# Tuning an antibody against a viral glutaredoxin domain

A tryptophan, set beside an arginine between two cysteines, marks the site where this antibody was modelled on its target, a glutaredoxin domain-containing protein from an unclassified member of the Caudoviricetes. Every statement about binding here was inferred from computed structures, and nothing was measured.

Target sequence: MIQIYGIDDCRWCEKTKVLLDTAGKEYSYTQIEDANKQAFMDGFQLVYPDSPRTFPRVTVVVQDPEKFEPVVKLIGGFDEILEEVLHERV

Starting antibody Fv: VH: EVQLVESGGGLVQPGRSLKLSCLASGSTFILLETKWIRQAPGKGLEWVASINLRGDKSYYADTVKGRFTISRDNARNTLYLQMTSLRSEDTALYYCAALGFYDSSGLFDFWGPGTVVTVSS VL: EIVLTQSPTTMAASPGEKVTLNCLASSSVSSITWYQQKSGASPKLWIYGTSNLASGVPNRFSGSGSGTSYSLAISSMEAEDVATYYCLHEYYPRSMTFGAGTKLELK

Folding the sequences together gives this model.
């Protein structure tokens, strides 16, 4: 399951949704309200310390072959999900 | 390579209506940020209207708000501008413009040659 | 509402001269875009994000500024640089504002 975290008035958030719609990919979209952006990014960077504090943030649930349980992998932003779509890795 | 071609301009009397069209050639139209920009004779560029990629949100300059409607048909690769209650100050060359992105750091634009709208009694 | 004031309105420069065109915003903005328009042609994106050259723009061009004061510079004027230059601020997706333009001529 592809998950997009976005904000209002965000050029790249819209492009990410259109990209995935056009590619026929299912996704969930969560809009982060302005008042919550700082808290969201603080929590996000605890899980993904090297992540930029930019929107959109895109993750995917994948099966961990070593643990037999799903894990959430950070894809990144628009550029990263575009590359994953072009190479058919999602 | 995207090419944009505007049509629908003409000579009309004040108070009348016109509908402009902009046909885009290319397979990526739905990813293009599209807008109408006009230029009165001998004057500068003026933003008129913009529309989001899906076509469900539109934005207008105060000078045209309530009189003009931008729309896009992604299946036909076409951008529209419905103009009503035209005034002499709407006389201009109307450009269709699109902003494309290679990625978040690679930006490029496309403009059509424009279509002339003349509002005169 | 942001108003962009470009100066000078018209400027002439000899080949090889340094050229600076100014764009003053009525309140602080995060970035400015520049367009070049030659007589009889559609505008072309020239500089975006204040300082990034669009594809095909010669390296003699540069953009700079912050807050309310922005500029486009040409380190050495060439005849092909004759055009009108517009600055633009975009408050995405809600509005766009162009300056009135600076006409650059060959002296």
């Amino acid at each position: 399951m592809i998950q997009i975290y976005g904000i209002d008035d965000c050029r790249w958030c819209e492009k990410t949704k259109v990209l995935l719609d056009t590619a026929g990919k299912e996704y969930s979209y969560t809009q982060i309200e302005d008042a919550n952006k700082q808290a969201f990014m603080d929590g996000f960077q605890l899980v993904y310390p090297d992540s930029p504090r930019t929107f959109p943030r895109v993750t995917v649930v994948v099966q961990d072959p070593e643990k037999f349980e799903p894990v959430v992998k950070l894809i990144g932003g628009f550029d990263e999900i575009l590359e994953e779509v072009l190479h058919e890795r999602v | 390579e995207v090419q944009l071609v505007e049509s629908g301009g003409g000579l009309v009397q004040p108070g009348r209506s016109l509908k402009l069209s902009c046909l885009a050639s290319g397979s990526t139209f739905i990813l293009l940020e599209t807008k109408w920009i006009r230029q009165a004779p001998g004057k500068g560029l003026e933003w008129v209207a913009s529309i989001n990629l899906r076509g469900d949100k539109s934005y207008y300059a105060d000078t045209v708000k309530g009189r003009f409607t931008i729309s896009r048909d992604n299946a036909r690769n076409t951008l529209y501008l419905q103009m009503t209650s035209l005034r002499s100050e709407d006389t201009a060359l109307y450009y269709c413009a699109a902003l494309g992105f290679y990625d978040s750091s690679g930006l490029f634009d496309f403009w059509g040659p424009g279509t002339v709208v003349t509002v005169s009694s | 509402e942001i108003v962009l004031t470009q100066s000078p309105t018209t400027m002439a420069a000899s080949p090889g001269e340094k050229v600076t065109l100014n764009c003053l915003a009525s309140s602080s903005v995060s970035s400015i875009t520049w367009y070049q328009q030659k007589s009889g042609a559609s505008p072309k994106l020239w500089i975006y994000g204040t300082s990034n050259l669009a594809s095909g723009v010669p390296n003699r061009f540069s953009g700079s500024g912050s807050g309310t004061s922005y500029s486009l510079a040409i380190s050495s004027m060439e005849a092909e640089d004759v055009a009108t230059y517009y600055c633009l601020h975009e408050y995405y997706p809600r509005s766009m504002t162009f300056g009135a333009g600076t006409k650059l001529e060959l002296k």

The prefixes H: and L: mark the antibody's heavy and light chains, each numbered sequentially, and unprefixed residues belong to the target.

Trp12 lay on a helix with Arg11, Glu14, Lys15, Val18 and Asp21, while Asp79 belonged to another helical stretch. At the start, heavy-chain loops CDR-H1 and CDR-H2 covered Val18, CDR-H3 reached Trp12 and Asp79, and light-chain CDR-L3 met Asp9 and Arg11. Each mutant was built on and compared with the best design so far, called the working design.

## L:Pro93 to Met

Swapping L:Pro93 to Met was predicted to weaken binding. This CDR-L3 proline had rested against Asp9, and the mutant could not be placed reliably on the target. Proline restricts the backbone, so it may have braced the loop from which L:Arg94 formed a salt bridge with Asp9. The proline stayed.

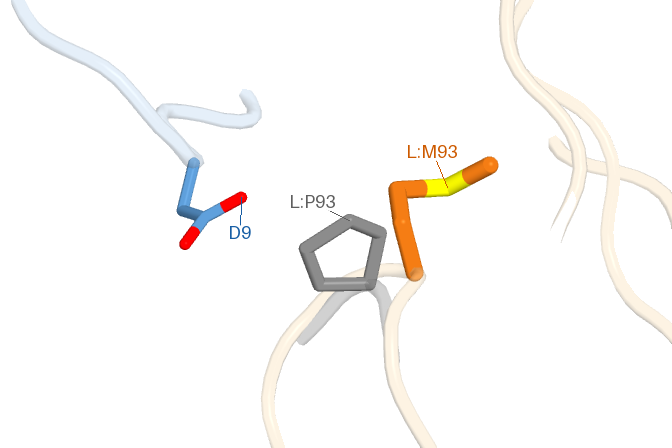
L:Pro93 to Met beside Asp9, with the old side chain in gray, the new one in orange and the target in blue. Each close-up shows one of several predicted models, with close polar atoms joined by dashes; some don't hold up in repeat predictions, and the text doesn't count them.

## H:Gly106 to Asp

With H:Gly106 to Asp, predicted affinity rose, and the mutant became the working design. Neither residue at this CDR-H3 position touched the target consistently, so contacts did not explain the gain. Replacing a flexible glycine may have limited the loop's motion.

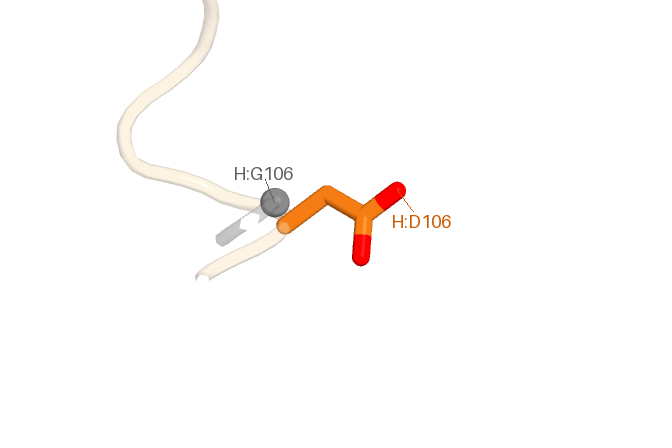
H:Gly106 to Asp, with no target residue near enough to draw.

## H:Asp103 to Glu and L:Ser31 to Asp

The pair H:Asp103 to Glu and L:Ser31 to Asp left predicted affinity essentially unchanged. In CDR-H3, H:Asp103 had sat near the like charge of Asp79. The longer glutamate escaped that encounter but found no regular partner, and the CDR-L1 position made no lasting contact before or after. Meanwhile H:Leu53 lost its packing against Glu14, and H:Phe101 against Trp12, perhaps offsetting any relief. Neither swap was kept.

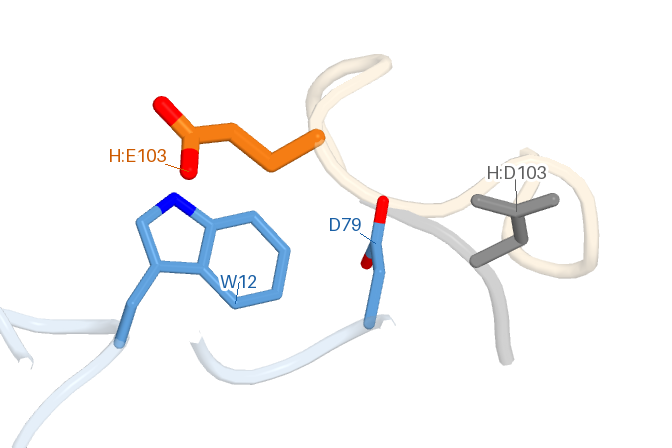
H:Asp103 to Glu near Trp12 and Asp79, with the old antibody overlaid on the new pose.

## H:Phe101 to Leu and H:Asp103 to Glu

The modelled interface improved when H:Phe101 to Leu was combined with H:Asp103 to Glu. The phenylalanine, also in CDR-H3, had lain against Trp12 and Lys15, with a backbone hydrogen bond to the latter. Leucine instead met the hydrophobic Leu82. H:Glu103 now packed against Trp12 and hydrogen-bonded to it, and a backbone hydrogen bond to Asp79 replaced the clash of charges.

H:Leu53 again lost Glu14, but H:Leu31 gained contact with Leu19, H:Leu99 with Arg11, and H:Gly100 a backbone hydrogen bond to Lys15. Since the glutamate had found no partner in the preceding mutant, the smaller leucine may have made room for it at Trp12. Both swaps entered the working design.

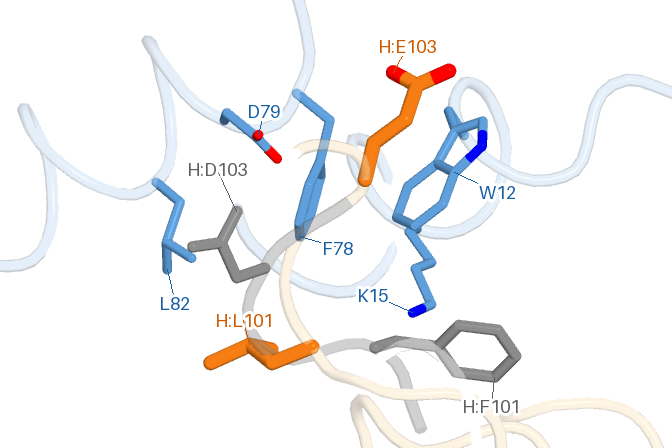
H:Phe101 to Leu and H:Asp103 to Glu among Trp12, Lys15, Phe78, Asp79 and Leu82.

## H:Thr28 to Pro and L:Tyr91 to Asp

Together, H:Thr28 to Pro and L:Tyr91 to Asp were predicted to strengthen binding. These positions, in CDR-H1 and CDR-L3 respectively, had no persistent target contact in either form, leaving the cause unclear. Proline might have stiffened its loop, and aspartate might have suited the positive charge around Arg11, but their effects could not be separated. Both were carried forward.

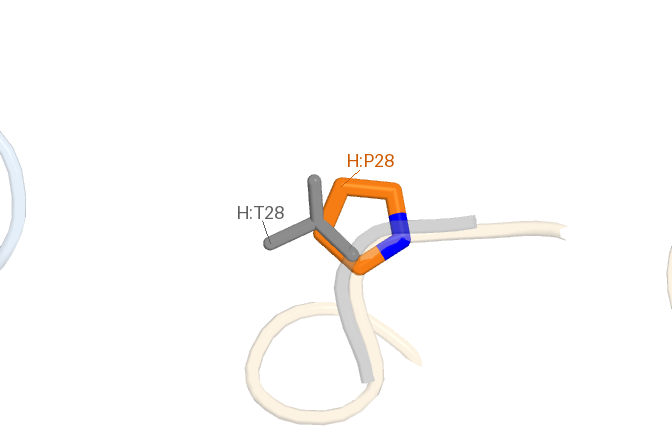
H:Thr28 to Pro, with no target residue within drawing range.

## H:Leu31 to Met and H:Tyr102 to Trp

Predicted affinity fell with H:Leu31 to Met and H:Tyr102 to Trp. In the working design, the CDR-H1 leucine nestled against Lys15, Val18 and Leu19 and made a backbone hydrogen bond to Lys15. Methionine retained only the packing against Val18 and Leu19. The CDR-H3 tyrosine had lain along Asp79, Leu82 and Glu83, hydrogen-bonding to Glu83, whereas tryptophan, which has no hydroxyl, settled against Leu19 and Leu82.

H:Leu99 and H:Glu103 also lost their packing against Trp12, and H:Leu101 against Leu82. Both replacements were hydrophobic, which suggested that shape and polar bonds mattered here as well as nonpolar surface. The mutant was set aside.

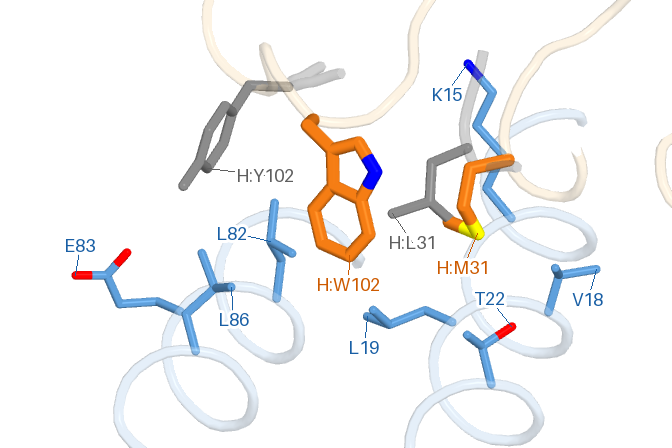
H:Leu31 to Met and H:Tyr102 to Trp, with Lys15, Val18, Leu19, Leu82 and Glu83 among the surrounding residues.

## H:Glu33 to Phe and H:Ser104 to Leu

Introducing H:Glu33 to Phe and H:Ser104 to Leu made the modelled interface deteriorate sharply. The CDR-H1 glutamate had formed a salt bridge with Arg11, and the CDR-H3 serine had hydrogen-bonded to Asp79 through both side chain and backbone. No trustworthy pose emerged for the mutant. Each swap put a hydrocarbon side chain opposite a charged residue, so either could have been responsible, and neither was adopted.

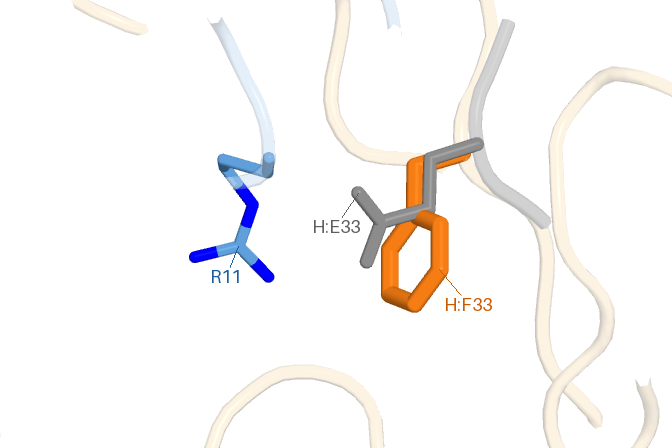
H:Glu33 to Phe beside Arg11, with the mutant overlaid on the earlier design's pose.

## H:Leu31 to Trp and L:Tyr92 to Asp

A mutant carrying H:Leu31 to Trp and L:Tyr92 to Asp had far lower predicted affinity. Its position on the target was too uncertain for new contacts to be read. Tryptophan may have been too bulky for the leucine's place among Lys15, Val18 and Leu19. In CDR-L3, the tyrosine had covered Asp9, Cys10 and Arg11, and aspartate both removed that broad ring and risked repelling Asp9. The working design stood.

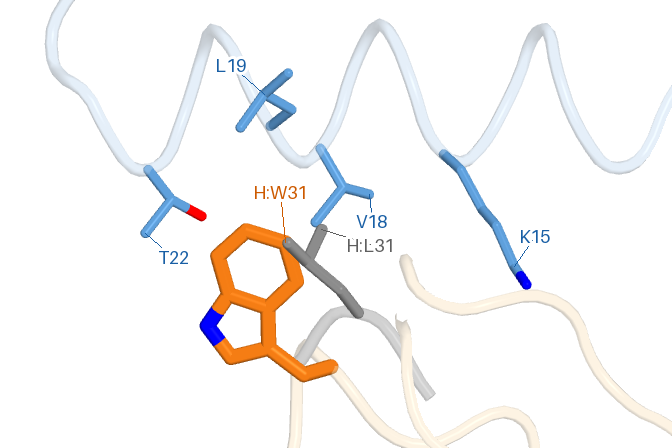
H:Leu31 to Trp near Lys15, Val18, Leu19 and Thr22.

## H:Leu31 to Trp and H:Glu33 to Gln

Pairing H:Leu31 to Trp with H:Glu33 to Gln was predicted to weaken binding greatly. Again there was no dependable pose. Glutamine resembles glutamate in size but lacks the charge needed for the salt bridge to Arg11. The recurrence of tryptophan cast suspicion on bulk at H:Leu31, although neither swap was tested alone. Both were discarded.

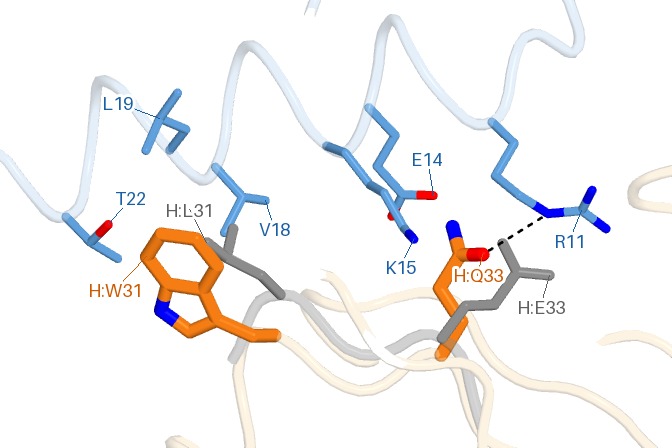
H:Leu31 to Trp and H:Glu33 to Gln facing Arg11, Glu14, Lys15, Val18, Leu19 and Thr22.

## H:Leu101 to Trp and H:Ser104 to Arg

After H:Leu101 to Trp and H:Ser104 to Arg, predicted affinity dropped steeply. In the working design, the leucine fitted against Phe78 and Leu82 while its backbone hydrogen-bonded to Lys15. Tryptophan only grazed these residues and Trp12. Arginine formed a salt bridge with Glu80, but the serine's bonds to Asp79 vanished, as did the bond from H:Tyr102 to Glu83. The larger side chains probably unseated CDR-H3 at a cost the new bridge could not repay, and they were not retained.

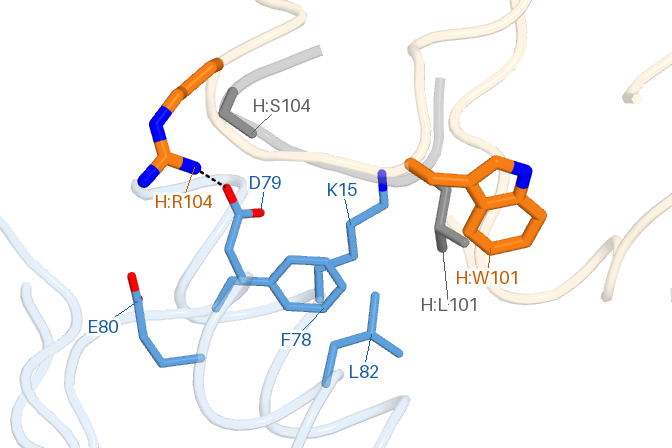
H:Leu101 to Trp and H:Ser104 to Arg near Lys15, Phe78, Asp79, Glu80 and Leu82.

## H:Arg54 to Ser and H:Leu99 to Ala

The modelled interface deteriorated markedly with H:Arg54 to Ser and H:Leu99 to Ala. The CDR-H2 arginine had leaned on Val18 and formed a salt bridge with Asp21, whereas serine merely brushed Glu14. The CDR-H3 leucine had packed against Arg11 and Trp12, but alanine made only a glancing contact with Lys15.

H:Leu53 regained packing and a backbone hydrogen bond with Glu14, while H:Leu101 lost its backbone bond to Lys15. The shortened side chains apparently could not reach the old partners, and the working design was unchanged.

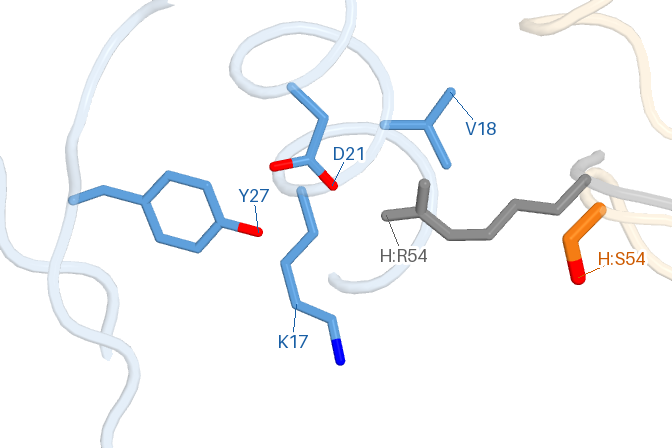
H:Arg54 to Ser near Lys17, Val18, Asp21 and Tyr27.

## H:Leu53 to Tyr and H:Arg54 to Val

The adjacent swaps H:Leu53 to Tyr and H:Arg54 to Val were predicted to weaken binding severely. Tyrosine kept the leucine's contacts with Lys15 and Val18 and added Glu14, but valine held on to nothing, forfeiting both Val18 and the bridge to Asp21. The antibody shifted, taking H:Ile30 off Val18 and H:Leu31 off Val18 and Leu19. A local gain thus came with wider losses, perhaps because the ring crowded the helix or the arginine had anchored it. The mutant was dropped.

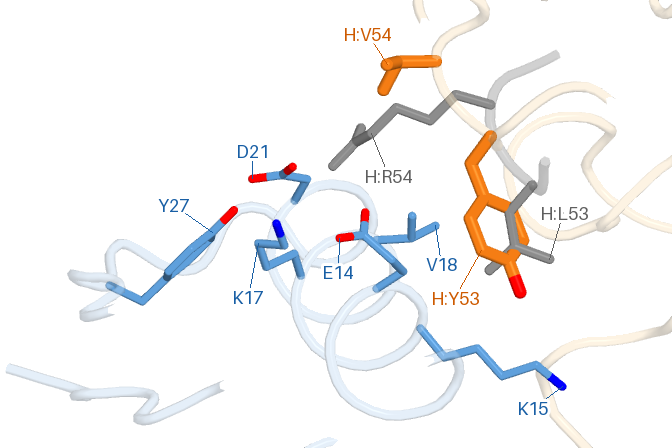
H:Leu53 to Tyr and H:Arg54 to Val beside Glu14, Lys15, Lys17, Val18, Asp21 and Tyr27.

## H:Glu103 to Ile and H:Ser104 to Tyr

Predicted affinity fell a long way with H:Glu103 to Ile and H:Ser104 to Tyr. Isoleucine still packed against Trp12, but the glutamate's hydrogen bonds to Trp12 and Asp79 were gone. Tyrosine scarcely reached Asp79, suggesting that a hydroxyl on a long ring could not stand in for serine's.

H:Glu33 gained packing against Arg11 and Lys15, yet H:Leu31 and H:Leu101 lost their backbone bonds to Lys15, and H:Leu101 left Leu82. Neither swap was taken forward.

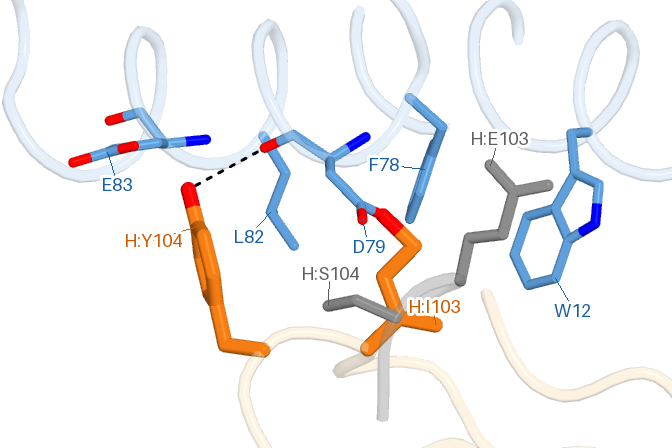
H:Glu103 to Ile and H:Ser104 to Tyr near Trp12, Phe78, Asp79, Leu82 and Glu83, with the old antibody overlaid on the new pose.

## H:Arg54 to Lys and L:Glu90 to Leu

Combining H:Arg54 to Lys with L:Glu90 to Leu caused a large fall in predicted affinity. The arginine had bridged to Asp21 and the CDR-L3 glutamate to Arg11, and the mutant found no convincing pose. Lysine preserved the positive charge, though with less reach and different hydrogen-bonding geometry. Leucine removed a charge altogether, making it the likelier, but unproven, cause. Both original residues stayed.

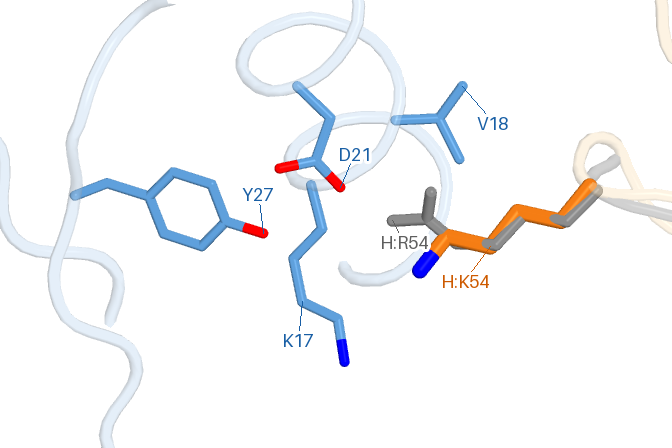
H:Arg54 to Lys near Lys17, Val18, Asp21 and Tyr27.

## H:Glu103 to Tyr

On its own, H:Glu103 to Tyr was predicted to weaken binding. Tyrosine gave up the glutamate's hold on Trp12 and backbone bond to Asp79, lying instead along Asp79, Leu82 and Glu83 and hydrogen-bonding to Glu83. This was the surface H:Tyr102 had occupied, which suggested a rearranged loop.

H:Ser104 gained packing against Trp12, and H:Glu33 against Arg11 and Lys15. However, H:Leu99 left Trp12, and H:Leu31 lost both Leu19 and its backbone bond to Lys15. The glutamate was retained.

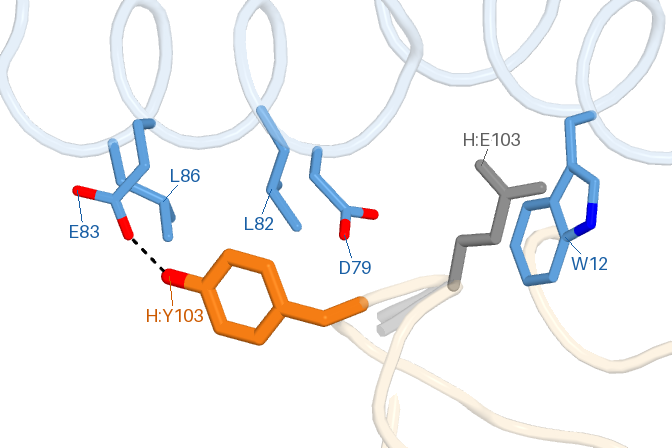
H:Glu103 to Tyr among Trp12, Asp79, Leu82, Glu83 and Leu86.

## The resulting design

The best design carried H:Thr28 to Pro, H:Phe101 to Leu, H:Asp103 to Glu, H:Gly106 to Asp and L:Tyr91 to Asp. Its predicted affinity was far above that of the starting antibody, although confidence in the modelled interface was only moderate.

Final antibody Fv: VH: EVQLVESGGGLVQPGRSLKLSCLASGSPFILLETKWIRQAPGKGLEWVASINLRGDKSYYADTVKGRFTISRDNARNTLYLQMTSLRSEDTALYYCAALGLYESSDLFDFWGPGTVVTVSS VL: EIVLTQSPTTMAASPGEKVTLNCLASSSVSSITWYQQKSGASPKLWIYGTSNLASGVPNRFSGSGSGTSYSLAISSMEAEDVATYYCLHEDYPRSMTFGAGTKLELK

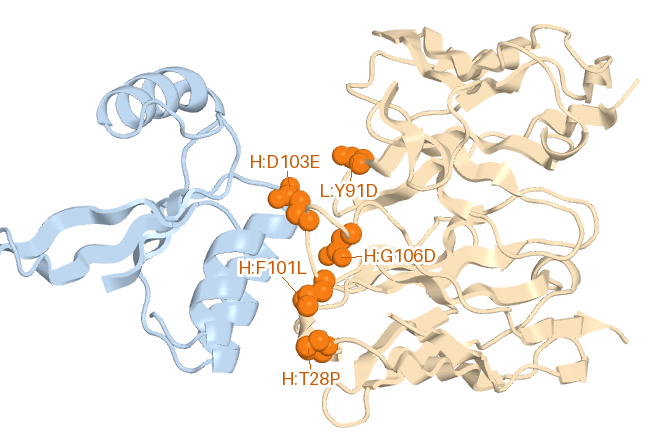
The final complex, with the target in pale blue, the antibody in pale orange and side chains that differ from the start as orange spheres.

## What the predictions favored at this site

The predictions favored complementary charges along the site: H:Glu33 and L:Glu90 for Arg11, H:Arg54 for Asp21, and L:Arg94 for Asp9. Between them, medium-sized aliphatic side chains fitted the helices, with H:Ile30, H:Leu31 and H:Leu53 around Val18, H:Leu99 against Arg11 and Trp12, and H:Leu101 against Phe78 and Leu82. L:Tyr92 and L:Pro93 covered the loop at Asp9.

CDR-H3 did best with well-placed polar groups: backbone bonds to Lys15, a tyrosine at H:102 for Glu83, a glutamate at H:103 for Trp12, and a small serine at H:104 for Asp79. Gains also came from positions outside the contact surface, for reasons the contacts did not reveal.

Because most swaps came in pairs, individual preferences remained inferences. Taken together, the models argued against removing salt-bridge partners, loosening the CDR-L3 backbone, enlarging the interface leucines to aromatics, or trading the hydrogen bonds at Trp12 and Asp79 for bulk.